Fitting an antibody to a surface of short side chains

A surface rich in alanine, glycine and serine poses a chemical problem: it offers a binder few large side chains to grip. The available handles are mostly methyl groups, hydroxyls and backbone atoms, all of which require a close approach. The site considered here, on a Pseudomonadota oxidoreductase probably involved in sulfite reduction, includes a helix and loop of this kind, with larger and more polar residues nearby.

Target sequence: MKIIAASAAPASAETENTLQIANDADLAALAASGALQGVQRIELQFPKFTDGRAYSQALLLRRRYQFAGDIRATGDVLIDQLVHMHRSGFSSAVLAEGVDPTAAERQFARFQGFYQGDVLEPRPHFAREAA

Starting antibody Fv: VH: EVQLVESGGGLVQPKGSLKLSCAASGFTFSSYLMNWVRQAPGKGLEWVARILIKLQNYVTYYADSVKDRFTISRDDSQSMLYLQMNNLKTEDTAMYYCVRRPFNYWGQGTSVTVSS VL: DIQMTQSPASLSASVGETVTITCRASGNAYIVVAWFQQKQGKSPQLLVYNTKRLADGVPSRFSGSGSGTQYSLKINSLQPEDFGSYYCQHNYGSSSTFGGGTKLEIK

In silico complex, binder last:
């Protein structure tokens, strides 16, 4: 999972076909309209670090809708959530203001190999569910 | 090159039936949601119907103006989209377009005229 | 279903001017809004989707913006080839609706 400092986020959002999905948006509605087709990056929002809706959105995007592009966490993204974000299907995260990107990368690297499917195992979390 | 070619339009009496076809080529048809859009002479665009892909169980949606009269279907093995139109009304007179999501590929249209 | 109210219905402008066309959605369209250009006797062409994303081959003088219920298409430095009709479309949910259209005439 790619970890992005808060100061670097705006430039990457404008270089690819990115869809920002509101925390309260209905993924079934977006899928029914075909809004997910042709999108290279989906940005999901954490208005507070305790809000669990974006984790469910990421899981549904990978599992039900088989979205293969980048799923990016934005908003109140803290170090302690990065492993859970990765397990939920996120492939990048923009850290909240004031979070040290070096500390975040070090802590994530410490845990990313532990029983996960994308560093030590080439089968990602969703590939095992699809099989 | 992506191509969508509609056919099956023509003149039909009120309460009659007509089936439109759309032949798709140049892309993996089974991977895309497909739509029908129509345009009455001198009027704006009206979305008519949508059919989802196999992963989404081929679910269909319709505009209220055509619900229970029109049936959208697809044949992924032949890359064909269909619109069965029953109980036609004069207000169904329009050019009918086959459209691939994200609405960047439109056919040339097929004309339907419902007149007594 | 979300309805799109498009304005103005018609617009005249000179080459080189900047014009803006607006659409108001009857409910939150969640930025899933597209804009189309249609020349007389031709199929519509996608200009913008997901509010601000330009379709391939569309000149950068076109731009989209908006959120919630308010959406706009802006054409900077109007060119003679920009003459035609313009439509907004929401695409959030099981249905889709088009705005009533704007006929853009070049003076």
């Amino acid at each position: 999972m790619k970890i992005i400092a808060a100061s670097a986020a705006p430039a990457s959002a404008e270089t690819e076909n990115t869809l920002q999905i509101a925390n309260d948006a209905d993924l079934a509605a977006l899928a029914a309209s075909g809004a997910l087709q042709g999108v290279q990056r989906i940005e999901l929002q954490f208005p507070k670090f305790t809000d669990g809706r974006a984790y469910s959105q990421a899981l549904l995007l990978r599992r039900r809708y088989q979205f293969a592009g980048d799923i990016r966490a934005t908003g109140d993204v803290l170090i302690d959530q990065l492993v859970h974000m990765h397990r939920s299907g996120f492939s990048s995260a923009v850290l909240a203001e004031g979070v040290d990107p070096t500390a975040a990368e070090r802590q994530f690297a410490r845990f990313q190999g532990f029983y996960q499917g994308d560093v030590l195992e080439p089968r990602p979390h969703f590939a095992r569910e699809a099989a | 090159e992506v191509q969508l070619v509609e056919s099956g339009g023509g003149l039909v009496q009120p309460k009659g039936s007509l089936k439109l076809s759309c032949a798709a080529s140049g892309f993996t048809f089974s991977s895309y949601l497909m739509n029908w859009v129509r345009q009455a002479p001198g009027k704006g665009l009206e979305w008519v119907a949508r059919i989802l892909i196999k992963l989404q169980n081929y679910v269909t949606y319709y505009a209220d103006s055509v619900k229970d009269r029109f049936t959208i279907s697809r044949d992924d093995s032949q890359s064909m989209l269909y619109l069965q139109m029953n109980n036609l009304k004069t207000e169904d007179t329009a050019m009918y377009y086959c459209v691939r999501r994200p609405f960047n590929y439109w056919g040339q249209g097929t004309s339907v005229t419902v007149s007594s | 279903d979300i309805q799109m109210t498009q304005s103005p219905a018609s617009l005249s402008a000179s080459v080189g001017e900047t014009v803006t066309i607006t659409c108001r959605a009857s409910g939150n369209a969640y930025i899933v809004v597209a804009w189309f250009q249609q020349k007389q006797g031709k199929s519509p062409q996608l200009l913008v989707y997901n509010t601000k994303r330009l379709a391939d081959g569309v000149p950068s003088r076109f731009s989209g913006s908006g959120s919630g219920t308010q959406y706009s298409l802006k054409i900077n430095s109007l060119q003679p080839e920009d003459f035609g009709s313009y439509y907004c479309q929401h695409n959030y949910g099981s249905s889709s609706t088009f705005g009533g259209g704007t006929k853009l005439e070049i003076k």

All structures and binding effects described here are computed predictions, not laboratory measurements. Numbering is sequential along each chain and follows no antibody scheme. Binder residues are labelled VH or VL, and unlabelled residues belong to the target.

In the starting model, the light chain meets the target between Asn17 and Ala35, while the heavy chain covers much of Ala31 to Gln37 and reaches Gln66. Each variant is built on and compared with the current lead, which at first is this starting design.

1. Against the current lead, VL isoleucine 31 to arginine likely loses on binding by a wide margin. VL Ile31, in CDR-L1, rests against Leu19 on a target strand, pairing one hydrocarbon side chain with another. With arginine, the complex cannot be modelled reliably. A long, charged side chain plausibly suits this nonpolar spot poorly, and the isoleucine stays.

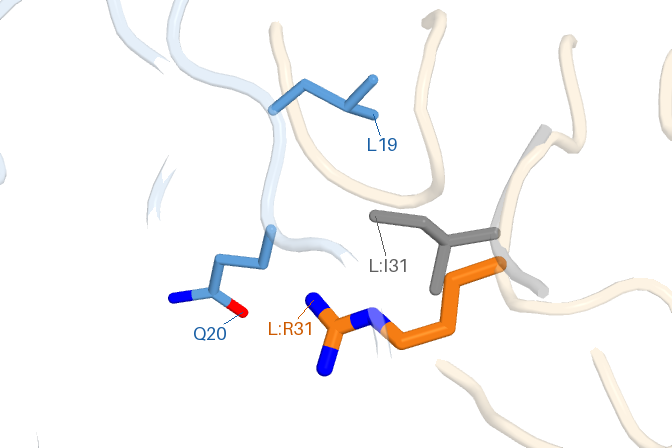
VL isoleucine 31 to arginine beside target Leu19 and Gln20, with the old side chain gray, the new one orange and target residues blue. Each close-up shows one of several predicted models, with close polar atoms joined by dashes; the description keeps to bonds found in a majority of the models.

2. VH tyrosine 32 to tryptophan, VH leucine 55 to tyrosine and VL arginine 53 to asparagine together give a computed outcome that is positive for binding. In CDR-H1, VH Tyr32 only grazes Gln37, whereas the broader tryptophan lies against Gln37 and Gly38. In CDR-H2, VH Tyr55 keeps the leucine's contact with Gln66 and adds a hydrogen bond to the Tyr65 backbone. In CDR-L2, VL Asn53 trades the arginine's packing against Asn17 for a hydrogen bond to the Thr18 backbone. The gains appear to outweigh a lost bond from VH Gln56 to the Ala31 backbone, though no single substitution can take the credit. All three carry forward.

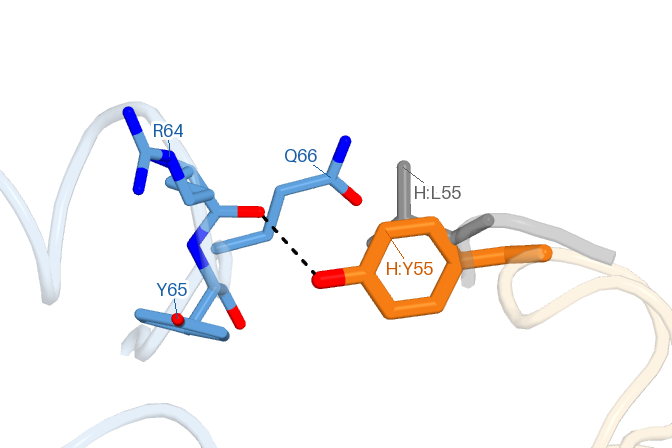
VH leucine 55 to tyrosine, with target Arg64, Tyr65 and Gln66.

3. For the VH arginine 101 to threonine variant, the predicted affinity improves. In the current lead, this CDR-H3 arginine touches Gly34 and hydrogen-bonds to its backbone. Threonine keeps the packing but gives up the bond, so the contacts alone do not explain the gain. One possibility is that a compact, neutral side chain costs less to immobilize and strip of water. VH Thr101 joins the lead.

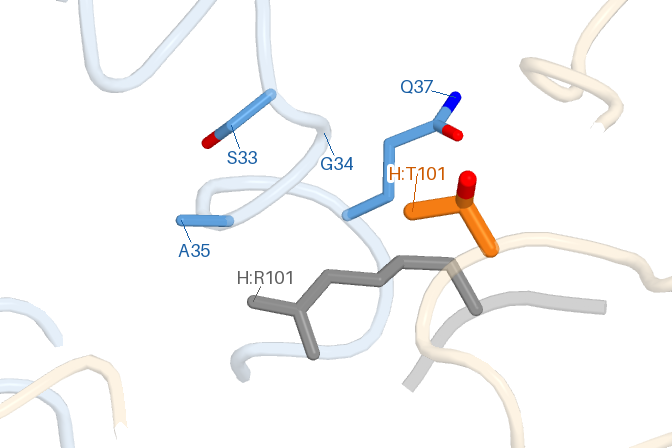
VH arginine 101 to threonine, with target Ser33, Gly34, Ala35 and Gln37.

4. With VH arginine 50 to serine, VL tyrosine 30 to histidine and VL tyrosine 49 to leucine, the predicted binding advantage goes heavily to the current lead. In that lead, VH Arg50 in CDR-H2 hydrogen-bonds to the Ala32 backbone and leans on Ser33. VL Tyr30 in CDR-L1 covers Ala22, Asp24 and Ala25 and bonds to Asp24, while the framework residue VL Tyr49 touches and bonds to Asn17. The shorter replacements may fail to reach these partners, but the variant has no dependable docked structure and their effects cannot be separated. None is kept.

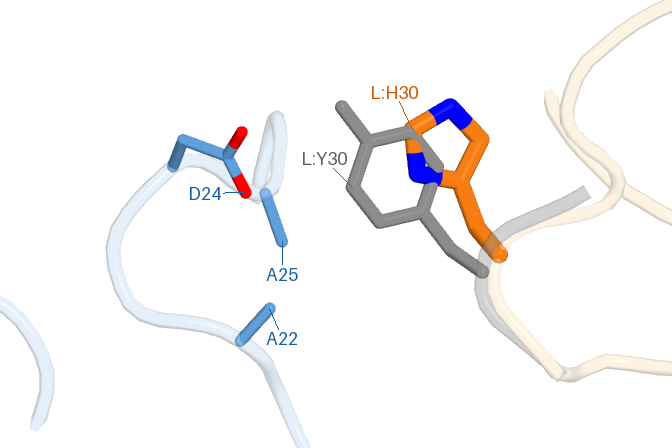
VL tyrosine 30 to histidine, with target Ala22, Asp24 and Ala25.

5. VL asparagine 91 to glutamine gives a binder likely tighter than the current lead. This CDR-L3 position keeps the hydrogen bond from its own backbone to Ser33, but loses the asparagine side chain's bond and packing there. Nearby, VL Val32 gains contact with Leu30, and VL Gly93 gains a backbone-to-backbone hydrogen bond with Ser33. The benefit therefore seems indirect, with the longer amide letting its neighbours settle against the helix. VL Gln91 carries forward.

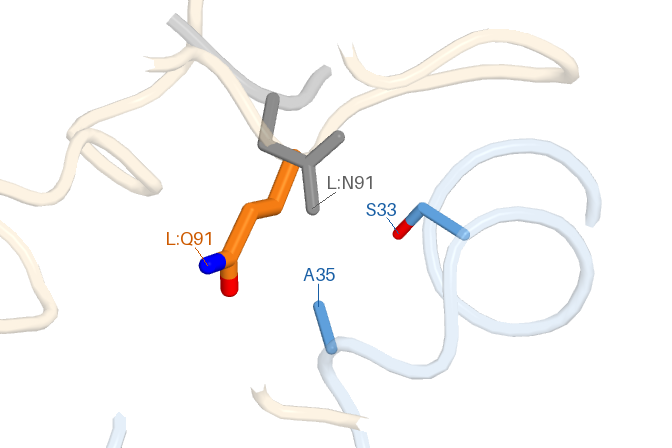
VL asparagine 91 to glutamine, with target Ser33 and Ala35.

6. VH leucine 33 to histidine, VL tyrosine 92 to isoleucine and VL glycine 93 to alanine are predicted to produce much looser binding than the current lead. Beforehand, VH Leu33 in CDR-H1 meets Gln37 through packing and a backbone hydrogen bond. In CDR-L3, VL Tyr92 bonds to the Asp26 backbone and lies over Ala29 and Leu30, while VL Gly93 pairs its backbone with those of Ala29 and Ser33. No trustworthy pose emerges afterwards. Disturbing this close fit is a plausible cause, although the blame cannot be assigned to one substitution. The lead is unchanged.

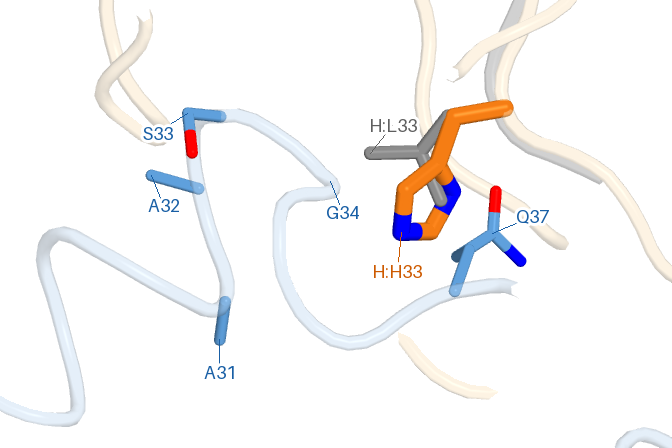
VH leucine 33 to histidine, overlaid on the earlier design's pose, with target Ala31 to Gly34 and Gln37.

7. Against the current lead, VH tyrosine 55 to glutamate likely ties on binding. The tyrosine touches Tyr65 and Gln66 and bonds to the Tyr65 backbone, whereas glutamate makes no persistent target contact. The tie suggests that these interactions contribute little net energy, perhaps because water satisfies the same polar groups about as well. The tyrosine is retained.

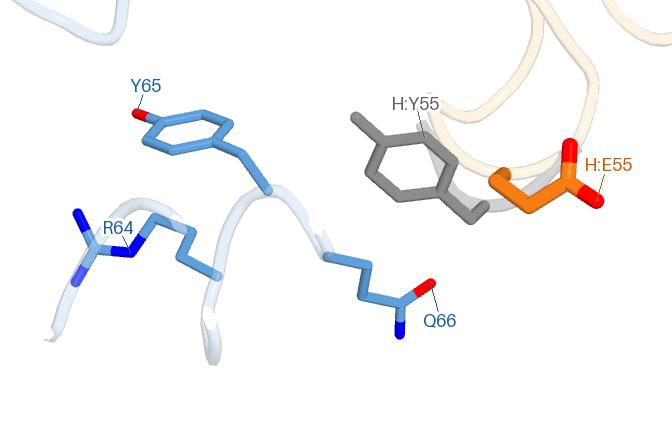
VH tyrosine 55 to glutamate, with target Arg64, Tyr65 and Gln66.

8. For VL serine 96 to phenylalanine, the computed outcome is strongly negative for binding. This CDR-L3 serine only brushes Ser33. Phenylalanine packs against it, and VH Leu52 gains contact with Ala32. However, VL Gly93 loses its backbone bonds to Ala29 and Ser33, and VL Val32 parts from Leu30. The bulky ring probably wedges the loop away from the helix, so that a local gain costs more elsewhere. The serine stays.

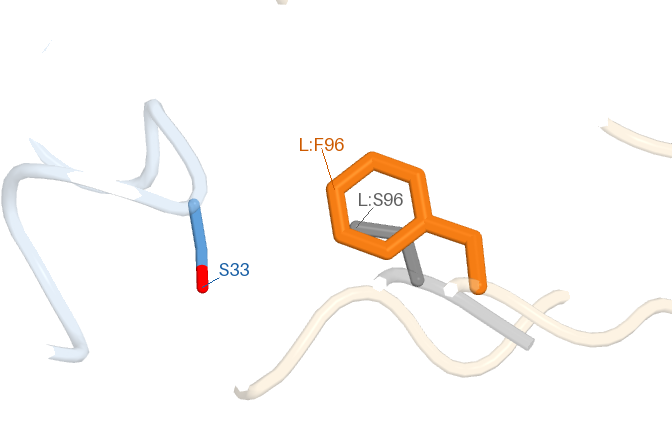
VL serine 96 to phenylalanine, with target Ser33.

9. For the VL tyrosine 30 to phenylalanine variant, the predicted affinity declines sharply. The substitution removes only the hydroxyl from a ring that lies across Ala22, Asp24 and Ala25, yet the antibody can no longer be placed with confidence. This points to the hydrogen bond between that hydroxyl and Asp24 as an important anchor. The lead keeps VL Tyr30.

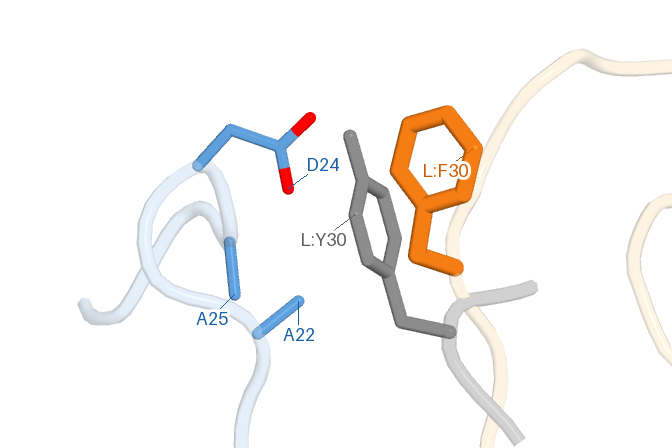
VL tyrosine 30 to phenylalanine, with target Ala22, Asp24 and Ala25.

10. VH arginine 50 to threonine leaves a large predicted binding advantage with the current lead. Arginine reaches the Ala32 backbone and rests on Ser33, while threonine holds no steady contact. The VL Val32 contact with Leu30 and the VL Gly93 bond to Ser33 also disappear. New contacts from VH Leu52 to Ala32 and from VH Gln56 to the Ala31 backbone evidently do not compensate. The position seems to need a long hydrogen-bond donor, which also fits the serine in variant 4. The arginine remains.

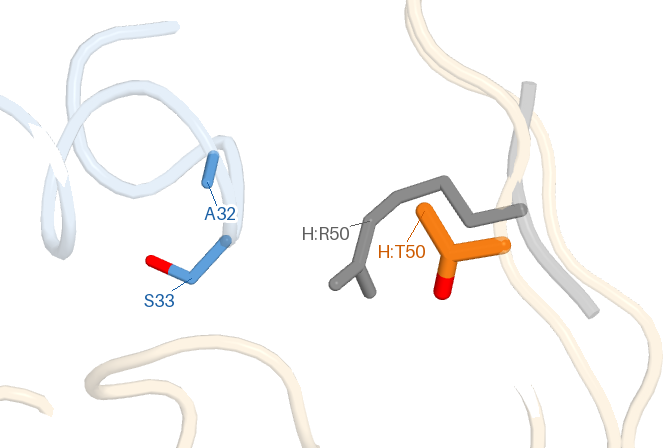
VH arginine 50 to threonine, with target Ala32 and Ser33.

11. VH leucine 33 to phenylalanine gives a binder likely on par with the current lead. The ring preserves the packing against Gln37 and extends it to Gly34, and the backbone bond to Gln37 survives. Meanwhile, VH Tyr55 shifts its hydrogen bond from the backbone of Tyr65 to that of Arg64. There appears to be room for a larger hydrophobic residue but no reward for it, and the leucine stays.

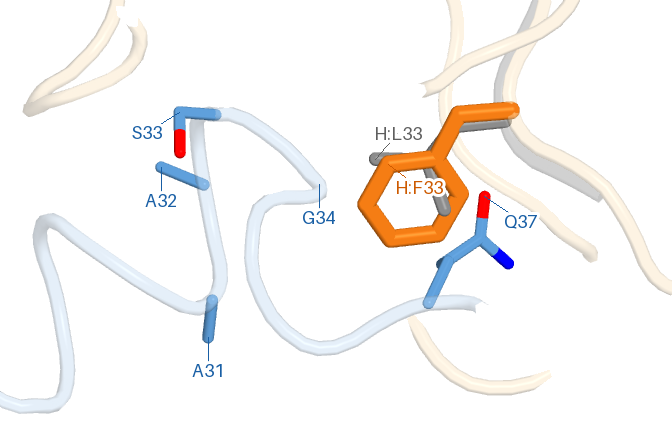
VH leucine 33 to phenylalanine, with target Ala31 to Gly34 and Gln37.

12. VL valine 32 to proline, compared with the current lead, is expected to produce far looser binding. At this CDR-L1 position, proline keeps the valine's contacts with Leu30 and Ala35 and adds Leu19. The losses lie elsewhere: VL Tyr30 leaves Ala22, and VH Tyr55 loses its bond to Tyr65 and its packing against Gln66. Proline restricts the backbone and lacks an amide hydrogen, so it may reshape the loop and shift how the antibody sits. It is not adopted.

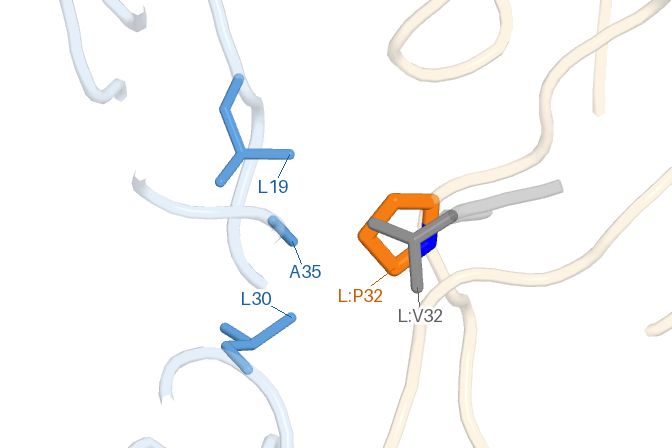
VL valine 32 to proline, with target Leu19, Leu30 and Ala35.

13. Against the current lead, VL tyrosine 92 to serine likely loses heavily on binding. Tyrosine spreads its ring over Ala29 and Leu30 while bonding to the Asp26 backbone, and the serine variant yields no reliable complex. Serine also carries a hydroxyl, but presumably has neither the reach to deliver it nor the surface to cover the helix. VL Tyr92 is kept.

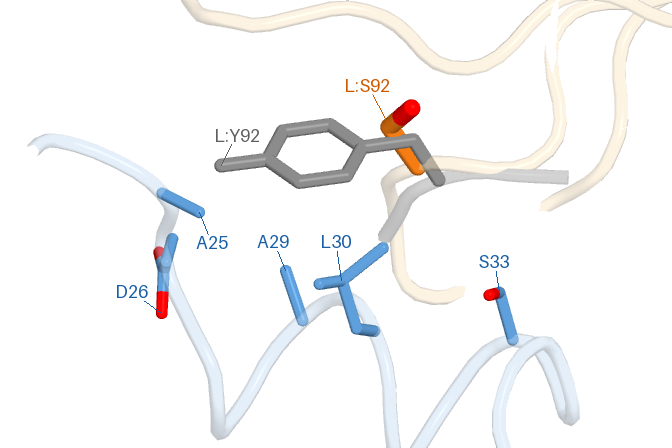
VL tyrosine 92 to serine, with target Ala25, Asp26, Ala29, Leu30 and Ser33.

14. For VH tryptophan 32 to methionine, VL tyrosine 49 to asparagine and VL glycine 93 to tyrosine, the computed outcome is strongly negative for binding. The first two remove rings that lie against Gln37 and Gly38, and against Asn17, respectively. The third adds bulk where the binder's backbone bonds directly to Ala29 and Ser33. Crowding there is a reasonable guess, but with combined substitutions and no credible pose, the cause remains open. All three are dropped.

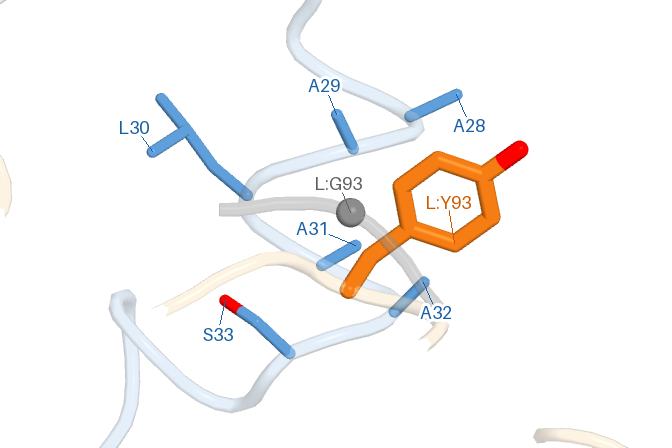
VL glycine 93 to tyrosine, overlaid on the earlier design's pose, with target Ala28 to Ser33.

15. For the variant combining VH leucine 52 to valine, VH tyrosine 55 to phenylalanine and VL tyrosine 92 to methionine, the predicted affinity declines steeply. Its placement on the target is too uncertain to reveal new contacts. In the lead, VH Leu52 in CDR-H2 only skims Ala32, and variant 7 suggests that the VH Tyr55 contacts are dispensable. Suspicion thus falls on the lost ring and hydroxyl of VL Tyr92, in line with variant 13, although methionine is not tested alone. The lead stands.

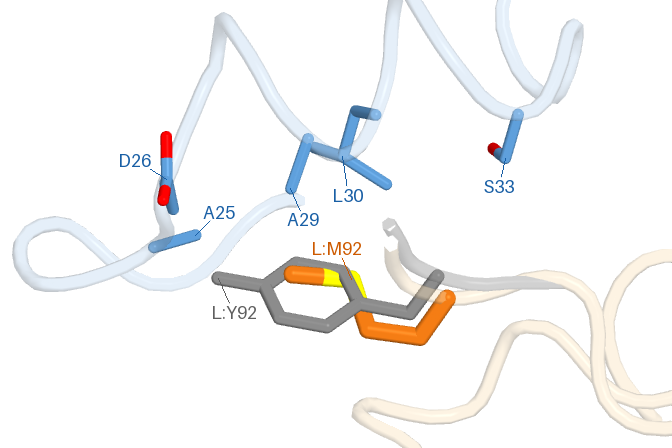
VL tyrosine 92 to methionine, with target Ala25, Asp26, Ala29, Leu30 and Ser33.

The best design overall is variant 5, carrying VH Trp32, VH Tyr55, VH Thr101, VL Asn53 and VL Gln91. It is predicted to bind far better than the starting antibody, and its interface is modelled with confidence.

Final sequence: VH: EVQLVESGGGLVQPKGSLKLSCAASGFTFSSWLMNWVRQAPGKGLEWVARILIKYQNYVTYYADSVKDRFTISRDDSQSMLYLQMNNLKTEDTAMYYCVRTPFNYWGQGTSVTVSS VL: DIQMTQSPASLSASVGETVTITCRASGNAYIVVAWFQQKQGKSPQLLVYNTKNLADGVPSRFSGSGSGTQYSLKINSLQPEDFGSYYCQHQYGSSSTFGGGTKLEIK

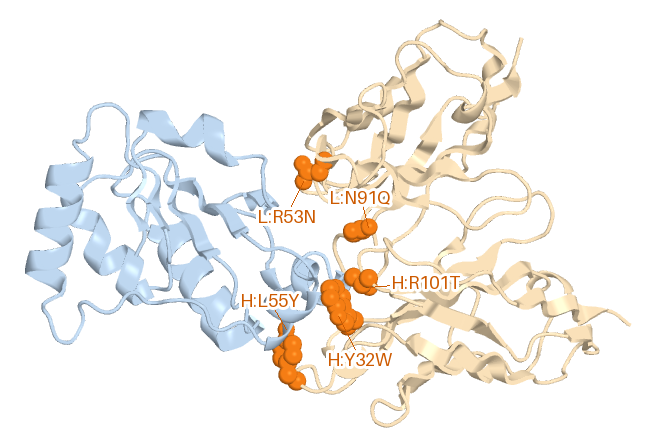
The final complex, with the target pale blue, the binder pale orange and side chains that differ from the start as orange spheres.

For this target, the predictions favor a binder that sits close to the Ala29 to Ser33 helix and hydrogen-bonds to backbone in and around it. The clearest anchors are tyrosine at VL 30 for Asp24, tyrosine at VL 92 for Asp26, Ala29 and Leu30, and arginine at VH 50 for the Ala32 backbone. The close fit appears to be supported by small residues, VL Gly93 and VL Ser96, together with VL Val32 and VL Gln91. Threonine is preferred to arginine at VH 101, beside Gly34. VH Trp32 covers Gln37 and Gly38, though its benefit is seen only in combination, while VH 33 accepts phenylalanine and VH 55 accepts glutamate. The predictions argue against trimming the anchors, even by a hydroxyl, and against arginine at VL 31, proline at VL 32 or a bulky ring at VL 96.